# Side-chain swaps in a nanobody against a Paenibacillus recombinase domain

The target is a resolvase/invertase-type recombinase catalytic domain-containing protein from Paenibacillus, and the sequence shown may be just one domain of it.

Target sequence: MNMTNLTVAFYIRGETPRTINKQYLTLQQFCYDYQVAHEDVIILKDIVKSDAPRPSLEPVLSGSTKIDVLVVQSYHILHIDHDQFQKISEQLSKHDVSLLILNEQKTGEAI

The site combines a largely hydrophobic stretch of strand with nearby helices, loops and the target's N-terminus. The binder is a 118-residue nanobody that reaches it mainly through its three variable loops, CDR1 to CDR3.

Starting nanobody: QVQLVEYGGGSVQAGGYLRLSCVASGSFLLLLYVGWYRQAPGKERELVASILASRGKEYADSVKGRFTISRDNAKNTVYLQMNSLKPEDTAVYYCAASRYPNPEPDYWGQGTQVTVSS

The predicted pose of the binder on its target:
């Protein structure tokens, strides 16, 4: 399968340069692994705590920004709280957005 | 765990149509790749149609123009619309999925029989 004709967004969230830089390295690896041109990826970034508003992500959740796939390094980038992650997942599903989690450390992914 | 269940199989005359549904027990948004496969008696299982996210569709040459795959994440369902059915389409149809954009599915349904009589 080829992601070339899909609208892909990569979401980065964190509080520190170290956390942010690790996600940029993951983005580079993602582009290589899935043969996606870096310039074709929409980069969404929020330099915020986990429980703070996420102005770069919000248009995707509301459906005002149309994408096919949202890519994140890990579950905790979206939210560390299970109930809040489920709410985000429901918003994404409502707009037919699919979620690709690259570093899956937890069993029982929300499916 | 994800469980996939196929619906909509049955018997139909050649030239007829059927619509298969694949319903997941969990959140479909994490199933980036979904494919419909079929296996006729004495034959190997083959890919019929696949969808990557909501728009990345591919079809086997034998079904192009007759079958359409579609996806609705809010309903946790992928559909296969099968038109202009032929006896050669007779098989057990399986839904399969992966969390990744590769065609090596991690999850498989139990299958639904489609029988097309001449």
């Amino acid at each position: 399968m080829n992601m070339t004709n899909l609208t892909v967004a990569f979401y980065i969230r964190g509080e520190t340069p170290r956390t942010i830089n690790k996600q940029y390295l993951t983005l580079q690896q993602f582009c290589y692994d899935y043969q996606v041109a870096h310039e074709d990826v929409i980069i969404l970034k929020d330099i915020v705590k986990s429980d703070a508003p996420r102005p770069s992500l919000e248009p995707v959740l509301s459906g005002s920004t149309k994408i096919d796939v949202l890519v994140v390094q890990s579950y905790h980038i979206l939210h560390i709280d299970h109930d809040q992650f489920q709410k985000i997942s429901e918003q994404l599903s409502k707009h037919d957005v699919s979620l690709l989690i690259l570093n899956e450390q937890k069993t029982g992914e929300a499916i | 765990q994800v469980q996939l269940v196929e619906y909509g199989g049955g018997s139909v005359q050649a030239g007829g149509y059927l619509r298969l549904s694949c319903v997941a027990s969990g959140s479909f948004l994490l199933l980036l790749y979904v494919g419909w496969y079929r296996q006729a008696p004495g034959k190997e299982r083959e890919l019929v149609a696949s969808i990557l996210a909501s728009r990345g569709k591919e079809y086997a040459d034998s079904v192009k123009g007759r079958f359409t795959i579609s996806r609705d994440n809010a309903k946790n369902t992928v559909y296969l619309q099968m038109n202009s059915l032929k006896p050669e389409d007779t098989a057990v149809y399986y839904c399969a999925a992966s969390r990744y954009p590769n065609p090596e599915p991690d999850y498989w349904g139990q299958g639904t029989q489609v029988t097309v009589s001449s």

Residues are numbered sequentially along each chain, not by an antibody scheme. All structures here are computer models, and effects on binding are predicted from their interfaces rather than measured. Each design is compared with the baseline, the best design so far, and every swap is in the binder.

## Isoleucine in place of Leu29, glycine in place of Pro103

Q: What comes of swapping these CDR1 and CDR3 residues together?

A: The design ranks far worse, with no reliable placement on the target. In the baseline, Leu29 rests against the target's Ser89, Leu92 and Leu99, while Pro103 only grazes target Met1. Isoleucine branches closer to the backbone and glycine loosens a loop, so either could be responsible.

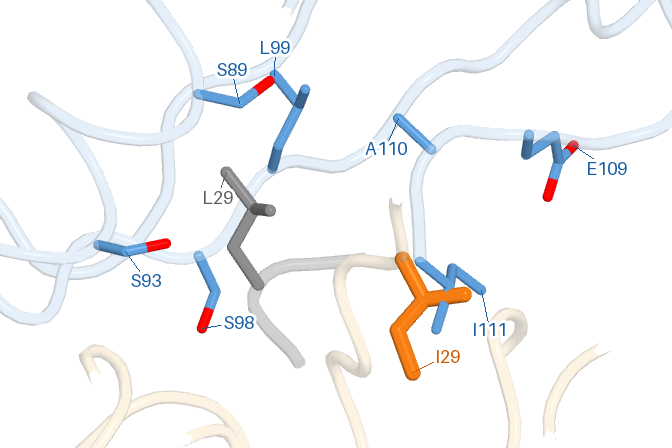
Isoleucine in place of Leu29, overlaid on the earlier pose near target Ser89 and Leu99, with the old side chain gray, the new one orange and target residues blue. These views use one predicted model apiece and draw its polar contacts as dashes; the text goes by what most predictions agree on, which may be fewer bonds.

## Alanine in place of Ser54

Q: What happens when this CDR2 residue loses its hydroxyl?

A: The swap is predicted to be helpful, and this design becomes the baseline. Ser54 hydrogen-bonds to the backbone of target Asp96, which alanine only brushes. Elsewhere, binder Leu29 gains contact with target Ser98, and framework Ala74 forms a backbone hydrogen bond with target Ser93. Giving up the serine's bond may let the nanobody settle more favorably.

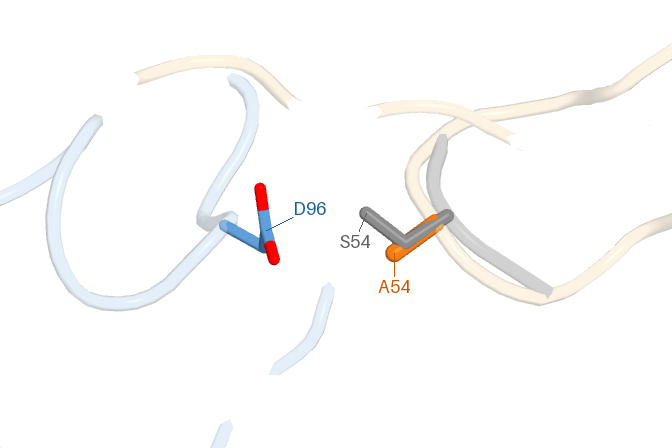
Alanine in place of Ser54, beside target Asp96.

## Phenylalanine in place of both Tyr33 and Arg55

Q: How does the nanobody fare with phenyl rings at these CDR1 and CDR2 positions?

A: It ranks far worse, and its pose is uncertain. Tyr33 lies against target Met1. Arg55 forms a salt bridge with target Asp68 and a hydrogen bond to the backbone of target Asn5. Phenylalanine can make neither bond, a plausible cause, though the lost tyrosine hydroxyl may matter too.

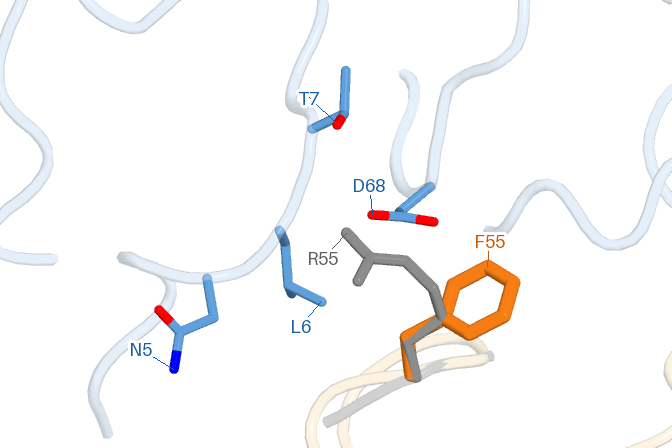
Phenylalanine in place of Arg55, near target Asn5 and Asp68.

## Threonine in place of Ser27, arginine in place of Leu32

Q: What follows from these two swaps in CDR1?

A: Together they are predicted to be very harmful, leaving no dependable pose. Ser27 hardly meets target Ser93, but Leu32 sits on the target's Val69 and Leu100. A charge on that greasy patch is the likelier problem, although neither swap is tested alone.

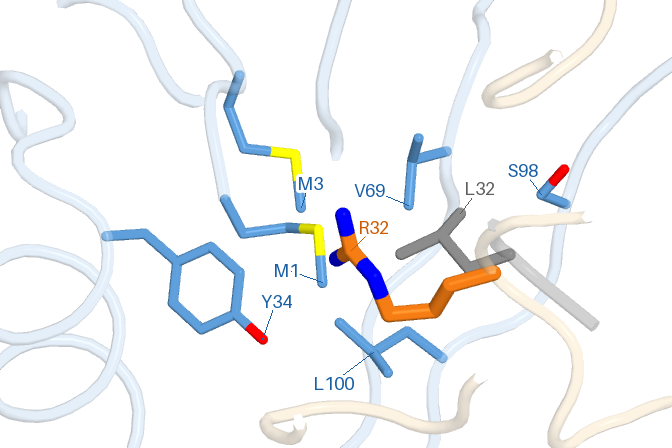
Arginine in place of Leu32, near target Val69 and Leu100.

## Asparagine in place of Tyr33, threonine in place of Tyr100

Q: What is the effect of smaller polar residues at these CDR1 and CDR3 positions?

A: The design ranks far worse and cannot be placed with confidence. In the baseline, binder Tyr33 covers target Met1 and binder Tyr100 covers target Leu100. Shorter side chains may leave both hydrophobic partners exposed, but their effects cannot be separated.

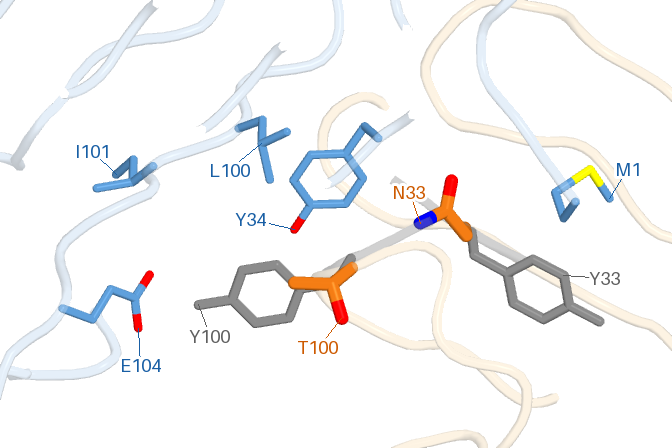
Threonine in place of Tyr100 and asparagine in place of Tyr33, overlaid on the earlier pose near target Leu100 and Met1.

## Serine in place of Leu29

Q: How does a small polar side chain do at this CDR1 position?

A: It ranks worse. Ser29 keeps the backbone hydrogen bond with target Leu99, bonds to target Ser89 and touches target Ser93, but gives up leucine's packing on the target's Leu92, Ser98 and Leu99. Binder Ser27 also gains a bond to target Ser89, while binder Asn73 loses one to target Val97. The new polar contacts apparently do not repay the lost hydrophobic burial.

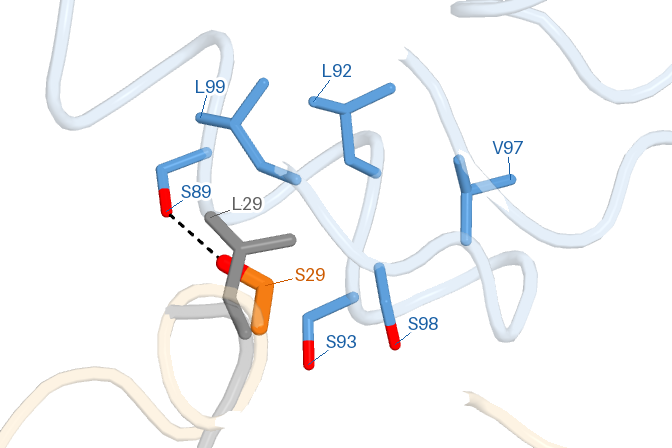
Serine in place of Leu29, among target Ser89, Leu92 and Leu99.

## Glutamine in place of Leu32, phenylalanine in place of Tyr100

Q: What if CDR1 becomes more polar and CDR3 less so?

A: The pair is predicted to be very harmful, and no convincing pose emerges. Both original residues lean on target Leu100, and Leu32 also meets target Val69. Phenylalanine keeps the ring, so suspicion falls more on glutamine's polar amide, without proof.

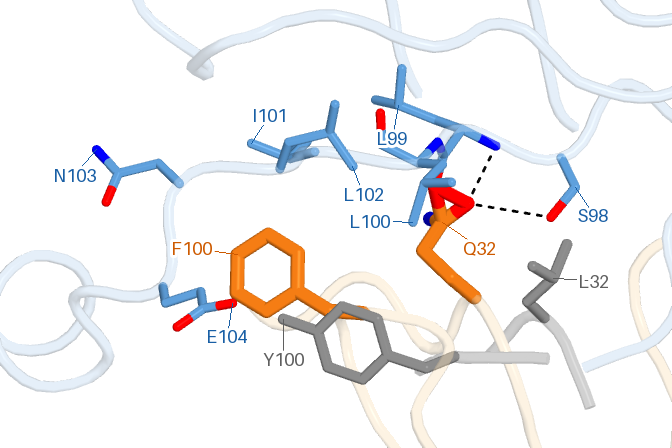
Phenylalanine in place of Tyr100 and glutamine in place of Leu32, around target Leu100.

## Phenylalanine in place of Leu52

Q: What does a larger hydrophobic residue do here in CDR2?

A: The design ranks far worse. Like leucine, the ring contacts the target's Met1, Met3 and Leu6, and it adds target Asn2. Binder Tyr100 also gains packing on target Glu104. However, binder Leu29, Leu30 and Ala53 lose contact with target Ser98, Ile111 and Asp68, respectively. The extra bulk may shift the whole nanobody out of its fit.

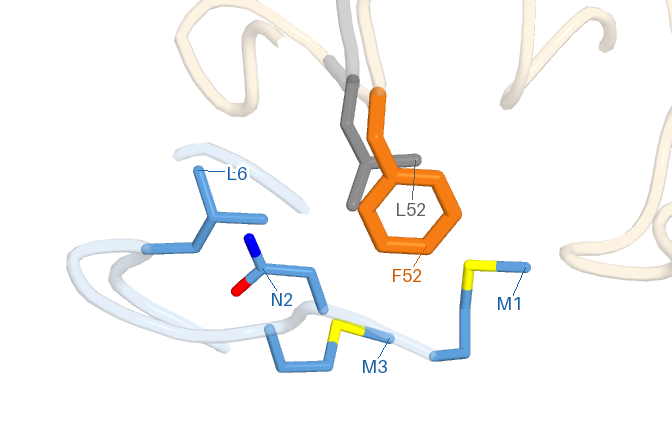
Phenylalanine in place of Leu52, beside target Met1, Asn2, Met3 and Leu6.

## Asparagine in place of Arg55

Q: How does a neutral amide compare with arginine in CDR2?

A: This swap is predicted to be harmful. Asparagine hydrogen-bonds to target Asp68, but the salt bridge, the packing on that residue and the bond to target Asn5 all disappear. Binder Leu29 also loses contact with target Ser98. Arginine's charge and reach both seem to count.

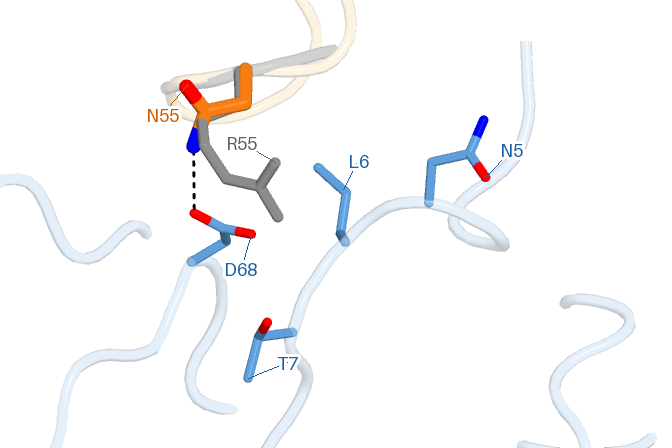
Asparagine in place of Arg55, near target Asn5 and Asp68.

## Valine in place of Leu32

Q: What happens when this CDR1 side chain is shortened but stays hydrophobic?

A: The swap is predicted to be harmless: the design ranks about the same, and the baseline keeps leucine. Valine still meets target Leu100 but no longer reaches target Val69, which suggests that the Val69 contact is dispensable.

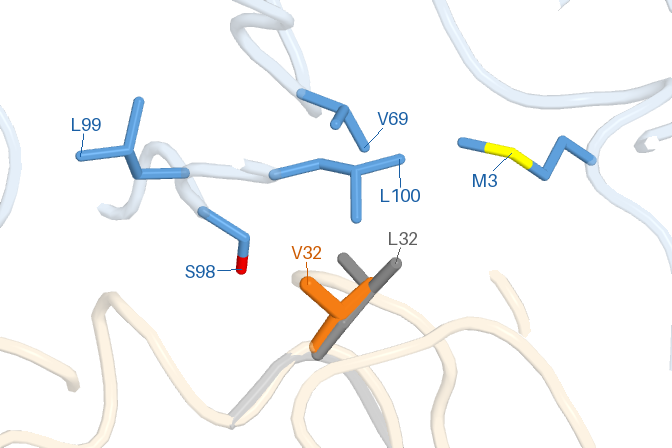
Valine in place of Leu32, near target Val69 and Leu100.

## Valine in place of Leu29, arginine in place of Tyr100

Q: What results from a shorter side chain in CDR1 and a positive one in CDR3?

A: The design ranks better and becomes the baseline, carrying both swaps along with Ala54. Val29 stops packing against target Leu99 but keeps their backbone hydrogen bond and its contacts with the target's Ser89, Leu92 and Ser98. Arg100 retains tyrosine's contact with target Leu100, adds target Leu102, and hydrogen-bonds to the backbone of the target's Ile101 and Leu102.

Elsewhere, binder Leu30 trades target Ile111 for Phe85. Target Asp96 loses a hydrogen bond with binder Asn73, but also the nearby like charge of binder Asp72. Arginine's new bonds are an appealing explanation, yet neither swap can be credited alone.

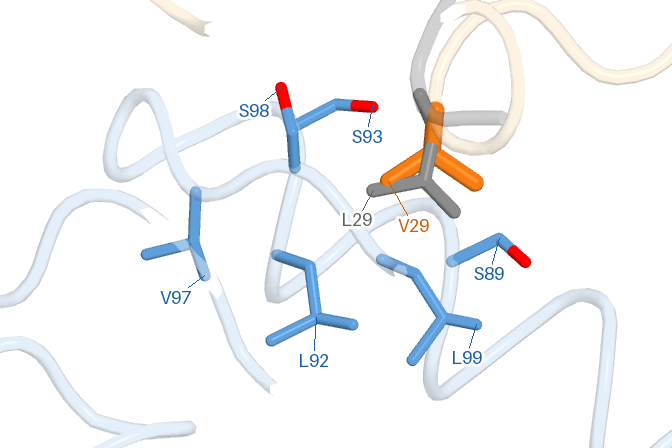
Valine in place of Leu29, among target Ser89, Leu92, Ser98 and Leu99.

## Asparagine in place of Leu30, glycine in place of Arg55

Q: Where do these CDR1 and CDR2 swaps leave the design?

A: It ranks far worse, without a trustworthy pose. Leu30 nestles among the target's Phe85, Leu99 and Ile101, an unwelcoming setting for an amide. Glycine removes the side chain that bonds to the target's Asp68 and Asn5. Either loss could be costly.

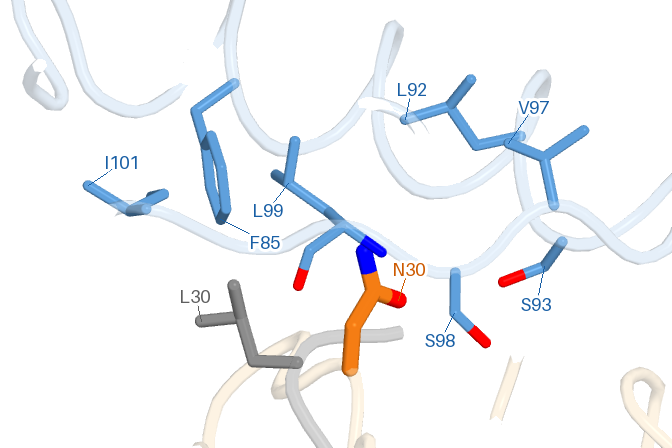
Asparagine in place of Leu30, overlaid on the earlier pose near target Phe85, Leu99 and Ile101.

## Proline in place of Ala53, serine in place of Glu58

Q: How does CDR2 respond to this pair?

A: The combination is predicted to be very harmful, and the binding position is unresolved. Ala53 touches target Asp68, and Glu58 touches target Met1. Proline might distort the loop that carries binder Leu52 and Arg55, but serine's shorter reach could also contribute.

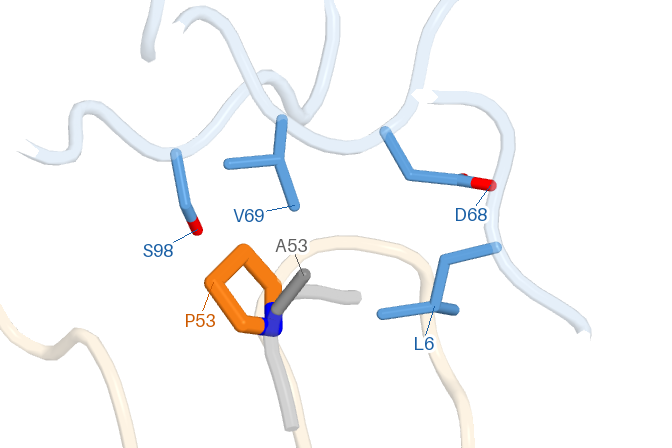
Proline in place of Ala53, overlaid on the earlier pose near target Asp68.

## Phenylalanine in place of Val29

Q: What does an aromatic ring do at this CDR1 position?

A: The design ranks far worse. Phe29 keeps the backbone bond and adds packing on the target's Phe85 and Leu99, but loses target Ser98, while binder Leu30 loses target Phe85. Binder Asn73 regains contact with target Asp96, as does the repelling charge of binder Asp72. The ring probably crowds its neighbor and shifts the pose.

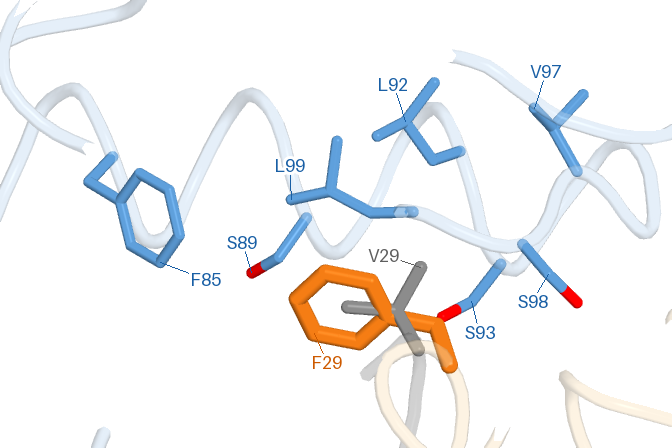
Phenylalanine in place of Val29, among target Phe85, Ser89, Leu92 and Leu99.

## Methionine in place of Tyr33, asparagine in place of Leu52

Q: What do these CDR1 and CDR2 swaps mean for the design?

A: They are predicted to be very harmful, yielding no credible pose. Both original residues contact target Met1, and Leu52 also meets the target's Met3 and Leu6. Asparagine seems ill suited to that hydrophobic cluster, though losing the tyrosine ring may share the blame.

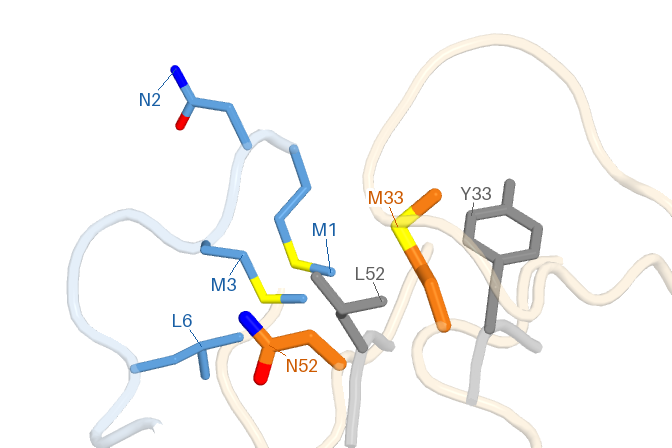
Asparagine in place of Leu52 and methionine in place of Tyr33, near target Met1, Met3 and Leu6.

## Tyrosine in place of Leu30

Q: How does tyrosine compare with leucine here in CDR1?

A: It ranks worse, although it touches the same target residues, Phe85, Leu99 and Ile101. Binder Val29 loses target Ser89, and binder Asp72 again approaches target Asp96, while binder Asn73 gains hydrogen bonds to the target's Asp96 and Val97. These mixed changes do not settle the cause, but bulk may play a part.

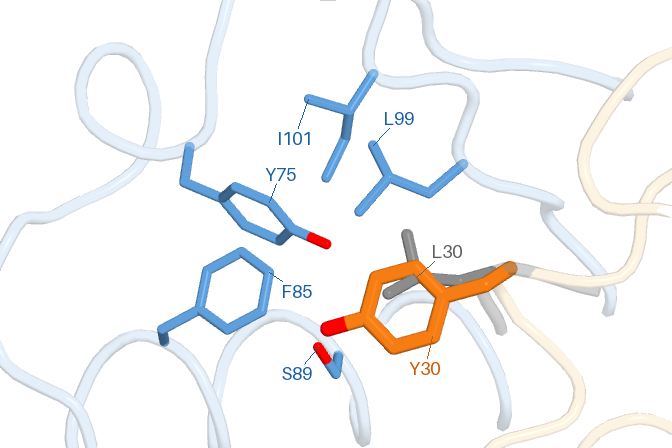
Tyrosine in place of Leu30, beside target Phe85, Leu99 and Ile101.

## Glutamate in place of Arg100

Q: What follows from reversing this CDR3 charge?

A: The reversal is predicted to be harmful. Glutamate only skims the target's Tyr34 and Leu100, giving up arginine's packing and its bonds to the backbone of target Ile101 and Leu102. A carboxylate cannot donate hydrogen bonds to backbone carbonyls, which likely explains part of the drop.

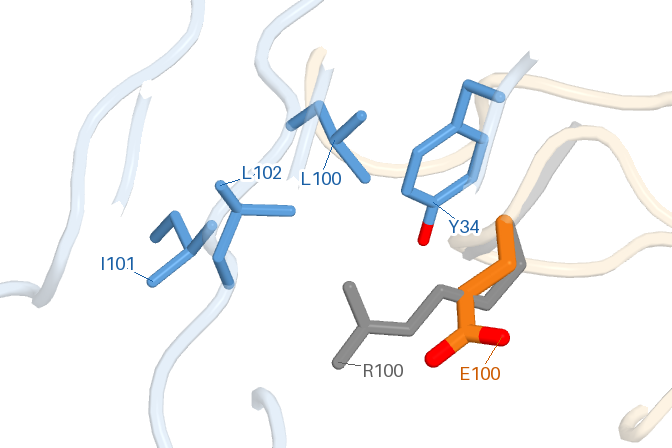
Glutamate in place of Arg100, near target Tyr34, Leu100, Ile101 and Leu102.

## Tryptophan in place of Glu58, methionine in place of Arg100

Q: How do hydrophobic replacements for these charged CDR2 and CDR3 residues fare?

A: The design ranks worse. Trp58 loses glutamate's contact with target Met1 and finds no lasting partner. Met100 still lies on target Leu100, joined by binder Pro101, but lacks arginine's backbone bonds and its contact with target Leu102. Packing alone may be insufficient here, although both swaps could contribute.

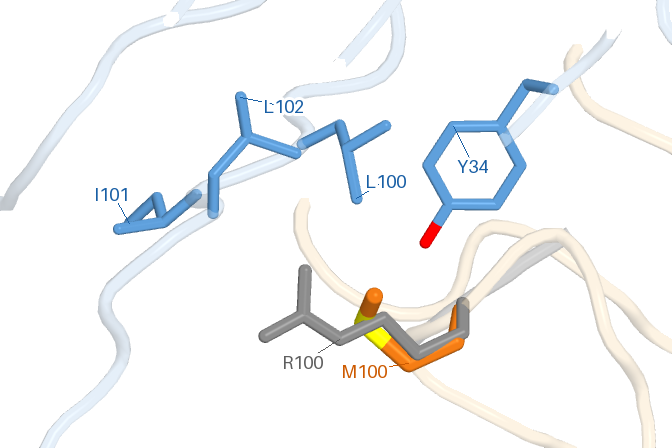
Methionine in place of Arg100, near target Tyr34, Leu100, Ile101 and Leu102.

## What this target wants from a binder

The best design carries valine in place of Leu29, alanine in place of Ser54 and arginine in place of Tyr100. It ranks far better than the start, and its interface is predicted with confidence.

Final nanobody: QVQLVEYGGGSVQAGGYLRLSCVASGSFVLLLYVGWYRQAPGKERELVASILAARGKEYADSVKGRFTISRDNAKNTVYLQMNSLKPEDTAVYYCAASRRPNPEPDYWGQGTQVTVSS

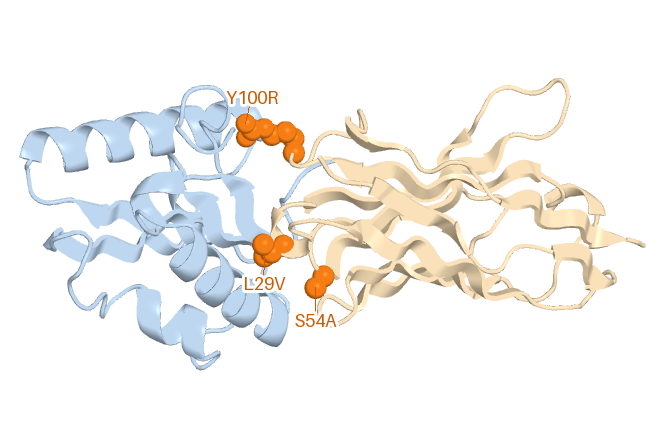
The final complex, with the target pale blue, the binder pale orange and side chains that differ from the start as orange spheres.

The predictions favor a hydrophobic center of modest-sized side chains. In the binder, that means valine or leucine at 29, with its backbone bonded to target Leu99; leucine at 30 against target Phe85, Leu99 and Ile101; leucine or valine at 32 on target Leu100; and leucine at 52 against the target's N-terminus.

Around that center, they favor long, positive hydrogen-bond donors: binder Arg55 for target Asp68 and Asn5, and binder Arg100 for the backbone of target Ile101 and Leu102. Alanine is preferred to serine at 54. Binder Arg99, which pairs with target Glu104, and Pro101, on target Met3 and Tyr34, also contribute contacts but are untested.

The predictions disfavor aromatic rings at binder positions 29, 30 and 52, serine at 29, asparagine at 55 and glutamate at 100. Polar residues at 30, 32 and 52, proline at 53 and replacements for Tyr33 also look risky, though that evidence comes only from paired swaps.